# Designing a minibinder for a RelE/ParE family toxin

A tyrosine, set in a helix between an arginine and a phenylalanine, is the landmark of this site. The target is a type II toxin-antitoxin system RelE/ParE family toxin from Pseudomonadota, possibly one domain of it, and the binder is a helical protein of 72 residues. All structures and binding effects here are computed, and none has been tested experimentally.

Target sequence: MTDANPYKLRIPDELASFIRKLHPRIKKHVRYAFETILEDPYSGKALKDELEGLRTFRIKRYRVIYRINKKCSELEIVALGPRKNIYEDTFRIISK

Starting binder: SKEEKLKRLRKRLKKYAKKGIFSKEVIEIVKELIIIMRQMEESPELDERNEEIFDEILKLIIYVRELRKKQQ

Here is the predicted structure of the unmutated complex.
């Protein structure tokens, strides 16, 4: 029998709120990225050193940073957006 | 120049990241990087020339987020 345990996305609440506010054209890019990494979790470029375990998937000026959780069959979305938005989100998170 | 400031901030952030230290200085570095990013976005050709530097800084920024999670 084939393994019927496909990956699912795990998106933090703050990031989900950010995605909801994106322009529809940009949401299309995000949806494509999510579908791509769900179909092939290893399609993103593996990060090294201090970031080992993370992967980055690039669509034009957008990045999706994610982690593969094999135990739970989940792809944890760590960060998303243009570089500027990721920097700004990070500042808000670490300043609290 | 802005490119030179960007390179210096990258080095400083990497130094703190290697130490595994999350501190007030890291927050200030990230703040300065955001200011430079906004200024360079007003000059799209500079952003394209610095694509690799920006991608490296992006990786460091993600690492800072991971350090923050460990200290919560």
């Amino acid at each position: 029998m084939t393994d019927a345990n496909p990956y699912k996305l795990r998106i933090p609440d703050e990031l989900a709120s950010f995605i909801r506010k994106l322009h529809p054209r940009i949401k299309k890019h995000v949806r494509y990225a999510f579908e791509t990494i769900l179909e092939d979790p290893y399609s993103g470029k593996a990060l090294k050193d201090e970031l080992e375990g993370l992967r980055t998937f690039r669509i034009k000026r957008y990045r999706v940073i994610y982690r593969i959780n094999k135990k739970c069959s989940e792809l944890e979305i760590v960060a998303l957006g243009p570089r500027k938005n990721i920097y700004e989100d990070t500042f808000r998170i670490i300043s609290k | 120049s802005k490119e030179e400031k960007l390179k210096r901030l990258r080095k400083r952030l990497k130094k703190y990241a290697k130490k595994g230290i999350f501190s007030k200085e890291v927050i200030e570095i990230v703040k300065e990087l955001i200011i430079i990013m906004r200024q360079m976005e007003e000059s799209p050709e500079l952003d394209e020339r610095n694509e690799e530097i920006f991608d490296e800084i992006l990786k460091l920024i993600i690492y800072v987020r991971e350090l923050r999670k460990k200290q919560q």

Each step makes one mutation in the current lead, the best binder design so far.

## Step 1: Val30Leu

Problem: Val30 lies in helix 2 of the starting binder, which has no reliable placement on the target. What happens to predicted binding with Val30Leu?

Solution: It weakens, so the starting design stays. The variant cannot be placed reliably either, leaving no contacts to explain the difference.

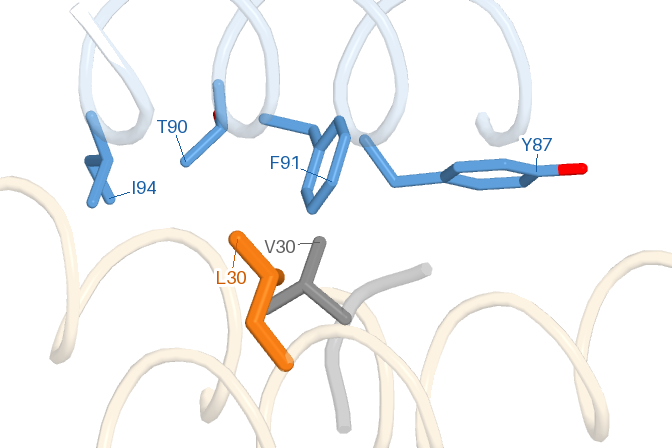
Val30Leu is shown with the old side chain gray, the new one orange, and target Tyr87, Thr90, Phe91 and Ile94 blue. Only one of the repeated predictions is pictured each time, with dashes for its possible hydrogen bonds; the discussion ignores those that don't recur across predictions.

## Step 2: Glu41Leu

Problem: Glu41, also in helix 2, has no assignable partners in the starting design. Is the Glu41Leu variant predicted to be worse at binding than the current lead?

Solution: Yes, worse, and it is dropped. The binder's position remains uncertain, so the cost of trading this charge for a hydrophobic group goes unexplained.

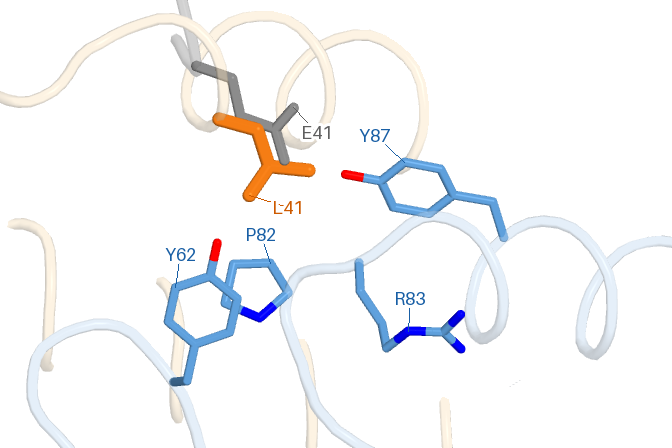
Glu41Leu appears near target Tyr62, Pro82, Arg83 and Tyr87, with the old binder laid onto the new pose.

## Step 3: Lys31Arg

Problem: Lys31 in helix 2 likewise has no dependable contacts. Would the Lys31Arg variant be expected to bind less well than the current lead?

Solution: No, it is predicted to bind far better, and it becomes the current lead. The binder now takes a defined position, with Arg31 against target Phe91. Since the charge is unchanged, the gain may come from arginine's flat guanidinium group, which suits an aromatic ring.

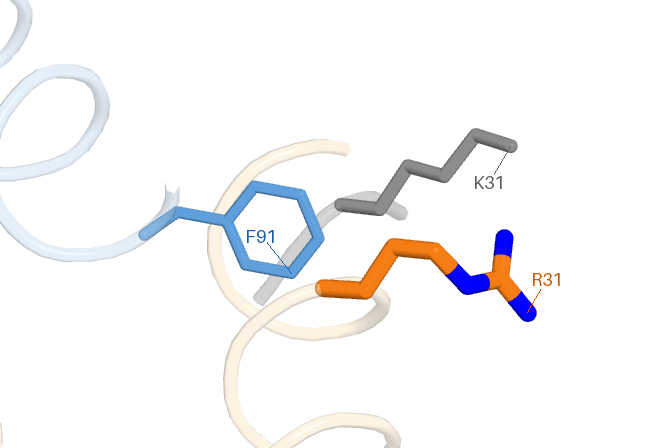
Lys31Arg is shown beside target Phe91.

## Step 4: Tyr63Phe

Problem: Binder Tyr63, in helix 3, rests against target Leu51 and Glu52. What happens to predicted binding if we go with Tyr63Phe?

Solution: It gets much weaker, so tyrosine stays. The complex no longer has a trustworthy arrangement. Only the hydroxyl has gone, which suggests that a polar tip suits this partly charged target loop.

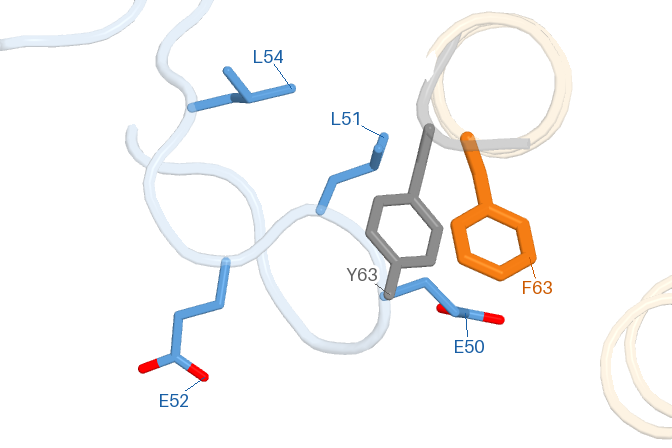
Tyr63Phe is shown with target Glu50, Leu51, Glu52 and Leu54.

## Step 5: Arg68Lys

Problem: Binder Arg68, in helix 3, touches target Ile94 and hydrogen-bonds to the target backbone at Ile93, Ile94 and Lys96. Is Arg68Lys worse for modelled binding than the current lead?

Solution: Yes, far worse, and arginine is kept. Lysine still touches Ile94 and bonds to Lys96, but the other backbone bonds vanish, as does packing between binder Arg65 and target Ile94. Arginine's broad head probably spans carbonyls that a single amine cannot.

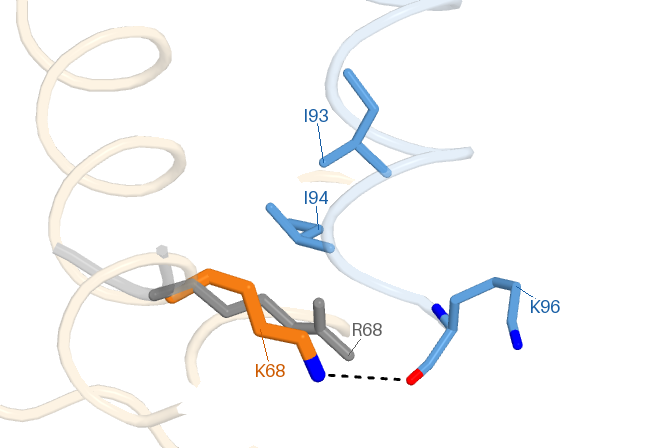
Arg68Lys is shown with target Ile93, Ile94 and Lys96.

## Step 6: Phe54Met

Problem: Binder Phe54, in helix 3, lies against target Arg83. Would the Phe54Met variant be expected to bind less well than the current lead?

Solution: Yes, much less well by prediction, so it is set aside. Methionine still meets Arg83, but target Arg63 loses its salt bridge to binder Glu51 and its packing with binder Asp55 and Leu58. In this sequence, the swap seems to unsettle its neighbours.

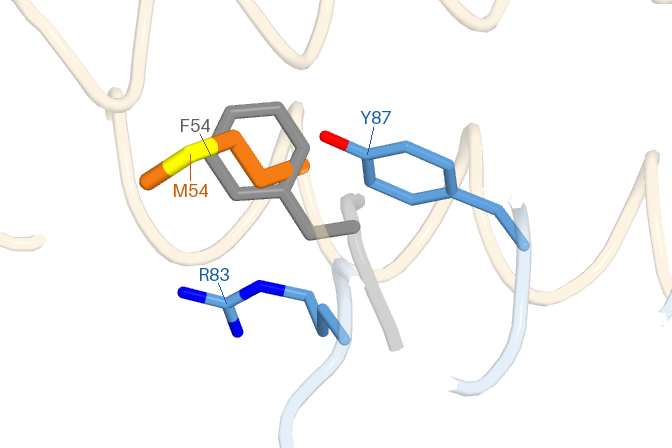
Phe54Met is shown with target Arg83 and Tyr87.

## Step 7: Glu41Leu

Problem: With Arg31 in place, binder Glu41 forms a salt bridge with target Arg83. What does Glu41Leu do to predicted binding now?

Solution: It weakens it sharply, and the current lead stands. The variant has no well-defined position on the target. Leucine cannot pair with arginine's charge, so the bridge may help hold helix 2 in place.

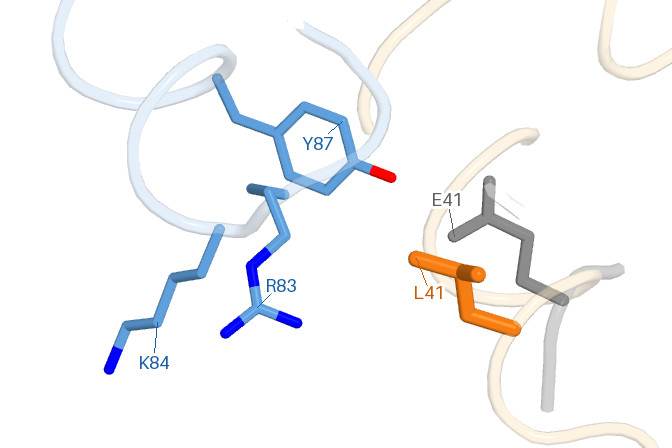
Glu41Leu is shown with target Arg83, Lys84 and Tyr87.

## Step 8: Glu51Asn

Problem: Binder Glu51, in helix 3, leans on target Arg58 and forms salt bridges with it and target Arg63. Is the Glu51Asn variant predicted to bind worse than the current lead?

Solution: Yes, far worse, so glutamate remains. Again the binder cannot be placed with confidence. Asparagine is shorter and neutral, probably a poor partner for these clustered positive charges.

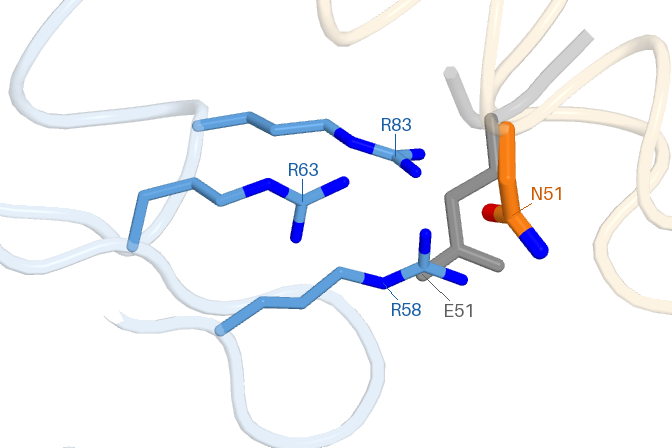
Glu51Asn is shown with target Arg58, Arg63 and Arg83.

## Step 9: Glu41Ala

Problem: Glu41Ala trims the binder side chain that pairs with target Arg83 to a methyl group. Would this variant be expected to bind less well than the current lead?

Solution: Yes, the predicted loss is large, and the mutation is discarded. Alanine only grazes target Lys84, and binder Lys59, Ile62 and Tyr63 lose contact with target Thr56, Ile86 and Glu52, respectively. With both alanine and leucine faring badly, the missing acidic group is a likelier cause than size.

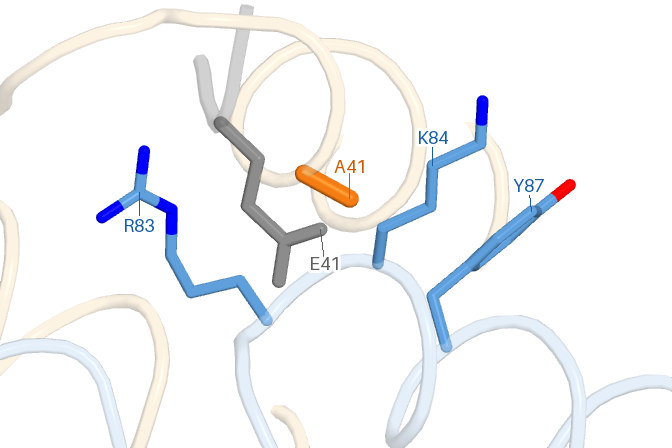
Glu41Ala appears near target Arg83, Lys84 and Tyr87, with the old binder laid onto the new pose.

## Step 10: Lys59Ile

Problem: Binder Lys59, in helix 3, touches target Leu47 and Thr56 and hydrogen-bonds to the backbone of target Ala46. What happens to predicted binding with Lys59Ile?

Solution: It improves, and this variant becomes the current lead. Isoleucine gives up the hydrogen bond but keeps Leu47 and Thr56 and adds target Leu54. Binder Glu56 and Leu60 also reach Leu47, and binder Glu52 pairs with target Lys45, although binder Phe22 leaves target Ile94. A branched hydrocarbon probably suits this leucine-lined patch better than a charged side chain.

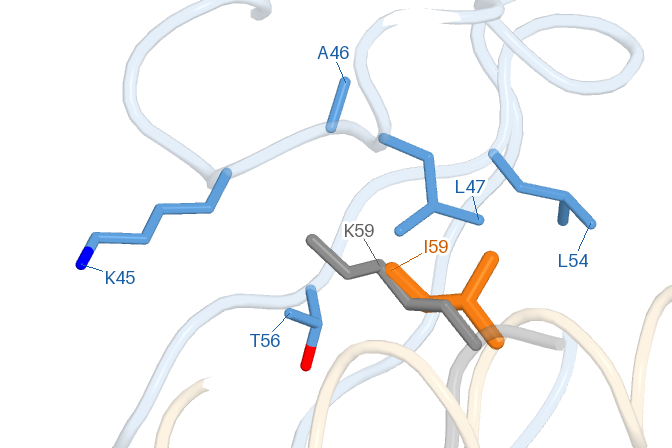
Lys59Ile is shown with target Lys45, Ala46, Leu47, Leu54 and Thr56.

## Step 11: Glu52Asp

Problem: Binder Glu52, in helix 3, now makes a salt bridge with target Lys45. Is the shorter Glu52Asp variant predicted to be worse at binding than the current lead?

Solution: No, they are comparable, and the current lead is retained. Aspartate bridges to target Lys45 and Arg58, while binder Glu48 loses its own bridge to Arg58. The gain and loss may simply cancel.

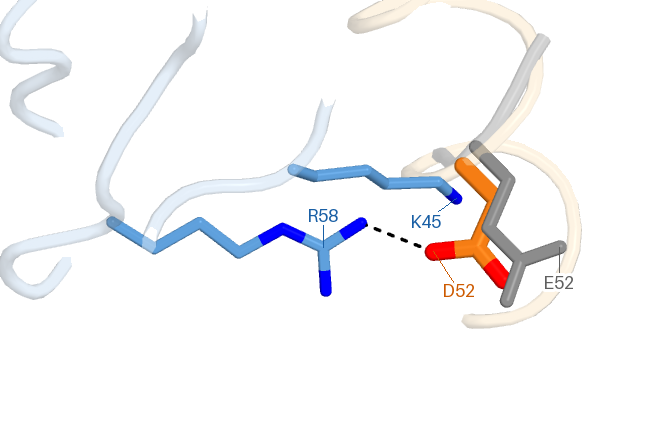
Glu52Asp is shown with target Lys45 and Arg58.

## Step 12: Glu52Ser

Problem: Glu52Ser removes the binder charge facing target Lys45 altogether. Would this variant be expected to bind less well than the current lead?

Solution: No, about as well by prediction, so it is not carried forward. Serine hydrogen-bonds to Lys45 in place of the salt bridge. Together with the aspartate result, this suggests that a polar contact is enough here.

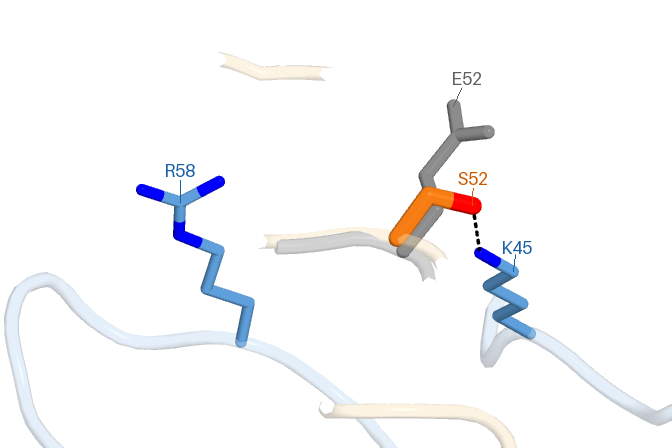
Glu52Ser is shown with target Lys45 and Arg58.

## Step 13: Leu58Glu

Problem: Binder Leu58, in helix 3, nestles among target Arg63, Ile65, Arg83, Ile86 and Tyr87. How does predicted binding respond to Leu58Glu?

Solution: It falls steeply, and leucine stays. Glutamate forms salt bridges with both arginines and a hydrogen bond to Tyr87, but loses both isoleucines, while binder Glu41 lets go of Tyr87. The new polar bonds probably cannot repay the lost hydrophobic packing and the cost of stripping water from a charge.

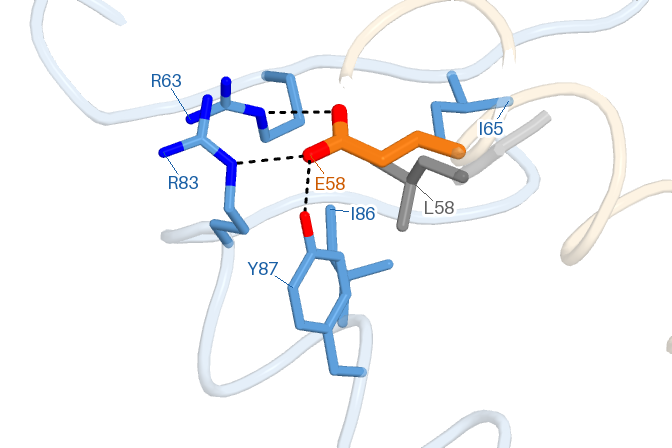
Leu58Glu is shown with target Arg63, Ile65, Arg83, Ile86 and Tyr87.

## Step 14: Phe54Met

Problem: Binder Phe54 still lies against target Arg83 in the current lead, which carries Arg31 and Ile59. Is the Phe54Met variant predicted to be worse at binding?

Solution: No, it is better, and it becomes the current lead. Methionine keeps the Arg83 contact, binder Phe22 regains target Ile94, and the losses around target Arg63 seen in step 6 do not recur. Only Lys59Ile separates the two backgrounds, so Ile59 may steady helix 3 enough to accommodate a flexible side chain. The local contact alone does not explain the reversal.

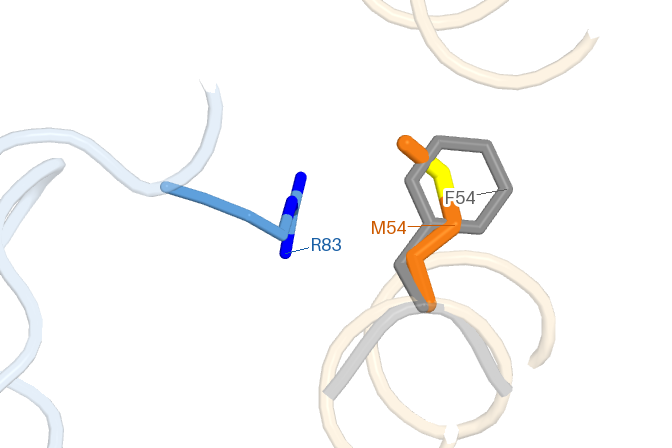
Phe54Met is shown beside target Arg83.

## Step 15: Ile34Trp

Problem: Binder Ile34, in helix 2, contacts target Tyr87 and Phe91. Would the Ile34Trp variant be expected to bind less well than the current lead?

Solution: Yes, far less well in the model, so isoleucine is kept. Tryptophan holds Tyr87 but loses Phe91, while binder Lys18 and Phe22 part from target Asp49 and Ile94, respectively. The bulky ring probably shifts the binder, and new contacts from binder Arg65 and Glu66 do not compensate.

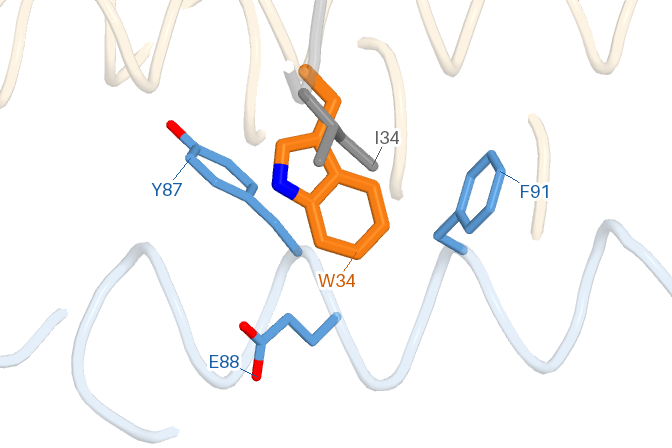
Ile34Trp is shown with target Tyr87, Glu88 and Phe91.

## Step 16: Ile61Phe

Problem: Binder Ile61, in helix 3, sits against target Thr90. What happens to predicted binding if we go with Ile61Phe?

Solution: It is roughly unchanged, and the current lead stands. Phenylalanine reaches target Tyr87 as well as Thr90. Elsewhere contacts are traded: binder Ile62 gains target Val78, for example, while binder Val30 loses target Phe91. There seems to be room for a ring, but no net benefit.

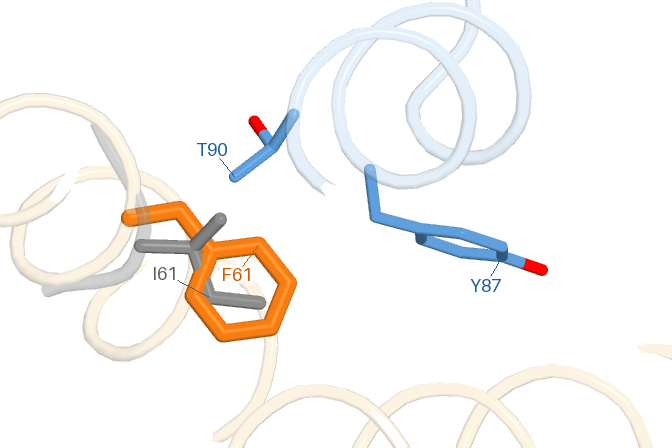
Ile61Phe is shown with target Tyr87 and Thr90.

## The design with Lys31Arg, Phe54Met and Lys59Ile

The best design overall carries these three mutations. Its interface is modelled with confidence, and it is predicted to bind far better than the start.

Final binder: SKEEKLKRLRKRLKKYAKKGIFSKEVIEIVRELIIIMRQMEESPELDERNEEIMDEILILIIYVRELRKKQQ

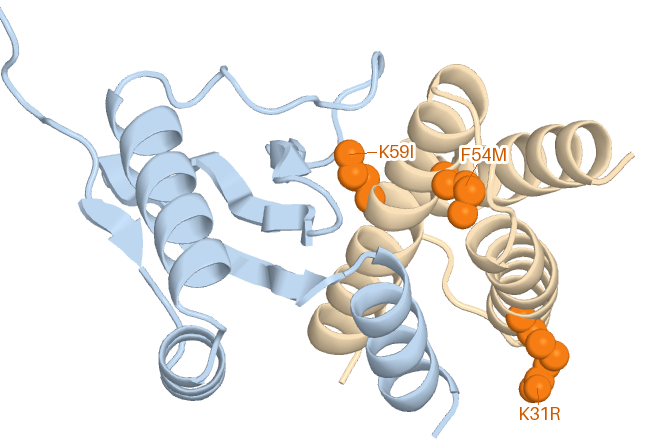
The final complex shows the target pale blue and the binder pale orange, with Lys31Arg, Phe54Met and Lys59Ile as orange spheres.

## What does this target want from a binder?

The predictions favor a hydrophobic core built from binder helices 2 and 3. Leu58 meets target Ile65 and Ile86, Ile59 covers the patch around target Leu47, and a moderately sized Ile34 fits against target Tyr87 and Phe91. Methionine is favored at binder position 54 only with Ile59 present, so a mutation can be worth revisiting once its surroundings change.

Around that core, they favor acidic side chains at binder positions 41 and 51, facing the target's arginine cluster. They also prefer arginine at 31 against target Phe91, arginine at 68 for the target's C-terminal backbone, and tyrosine at 63 beside target Leu51 and Glu52. Binder position 52 tolerates aspartate or serine, and 61 tolerates phenylalanine.

The models argue against a charge like glutamate's at 58, tryptophan's bulk at 34, and neutral replacements at 41 or 51. Even conservative swaps, such as lysine at 68 or phenylalanine at 63, carry a large predicted cost.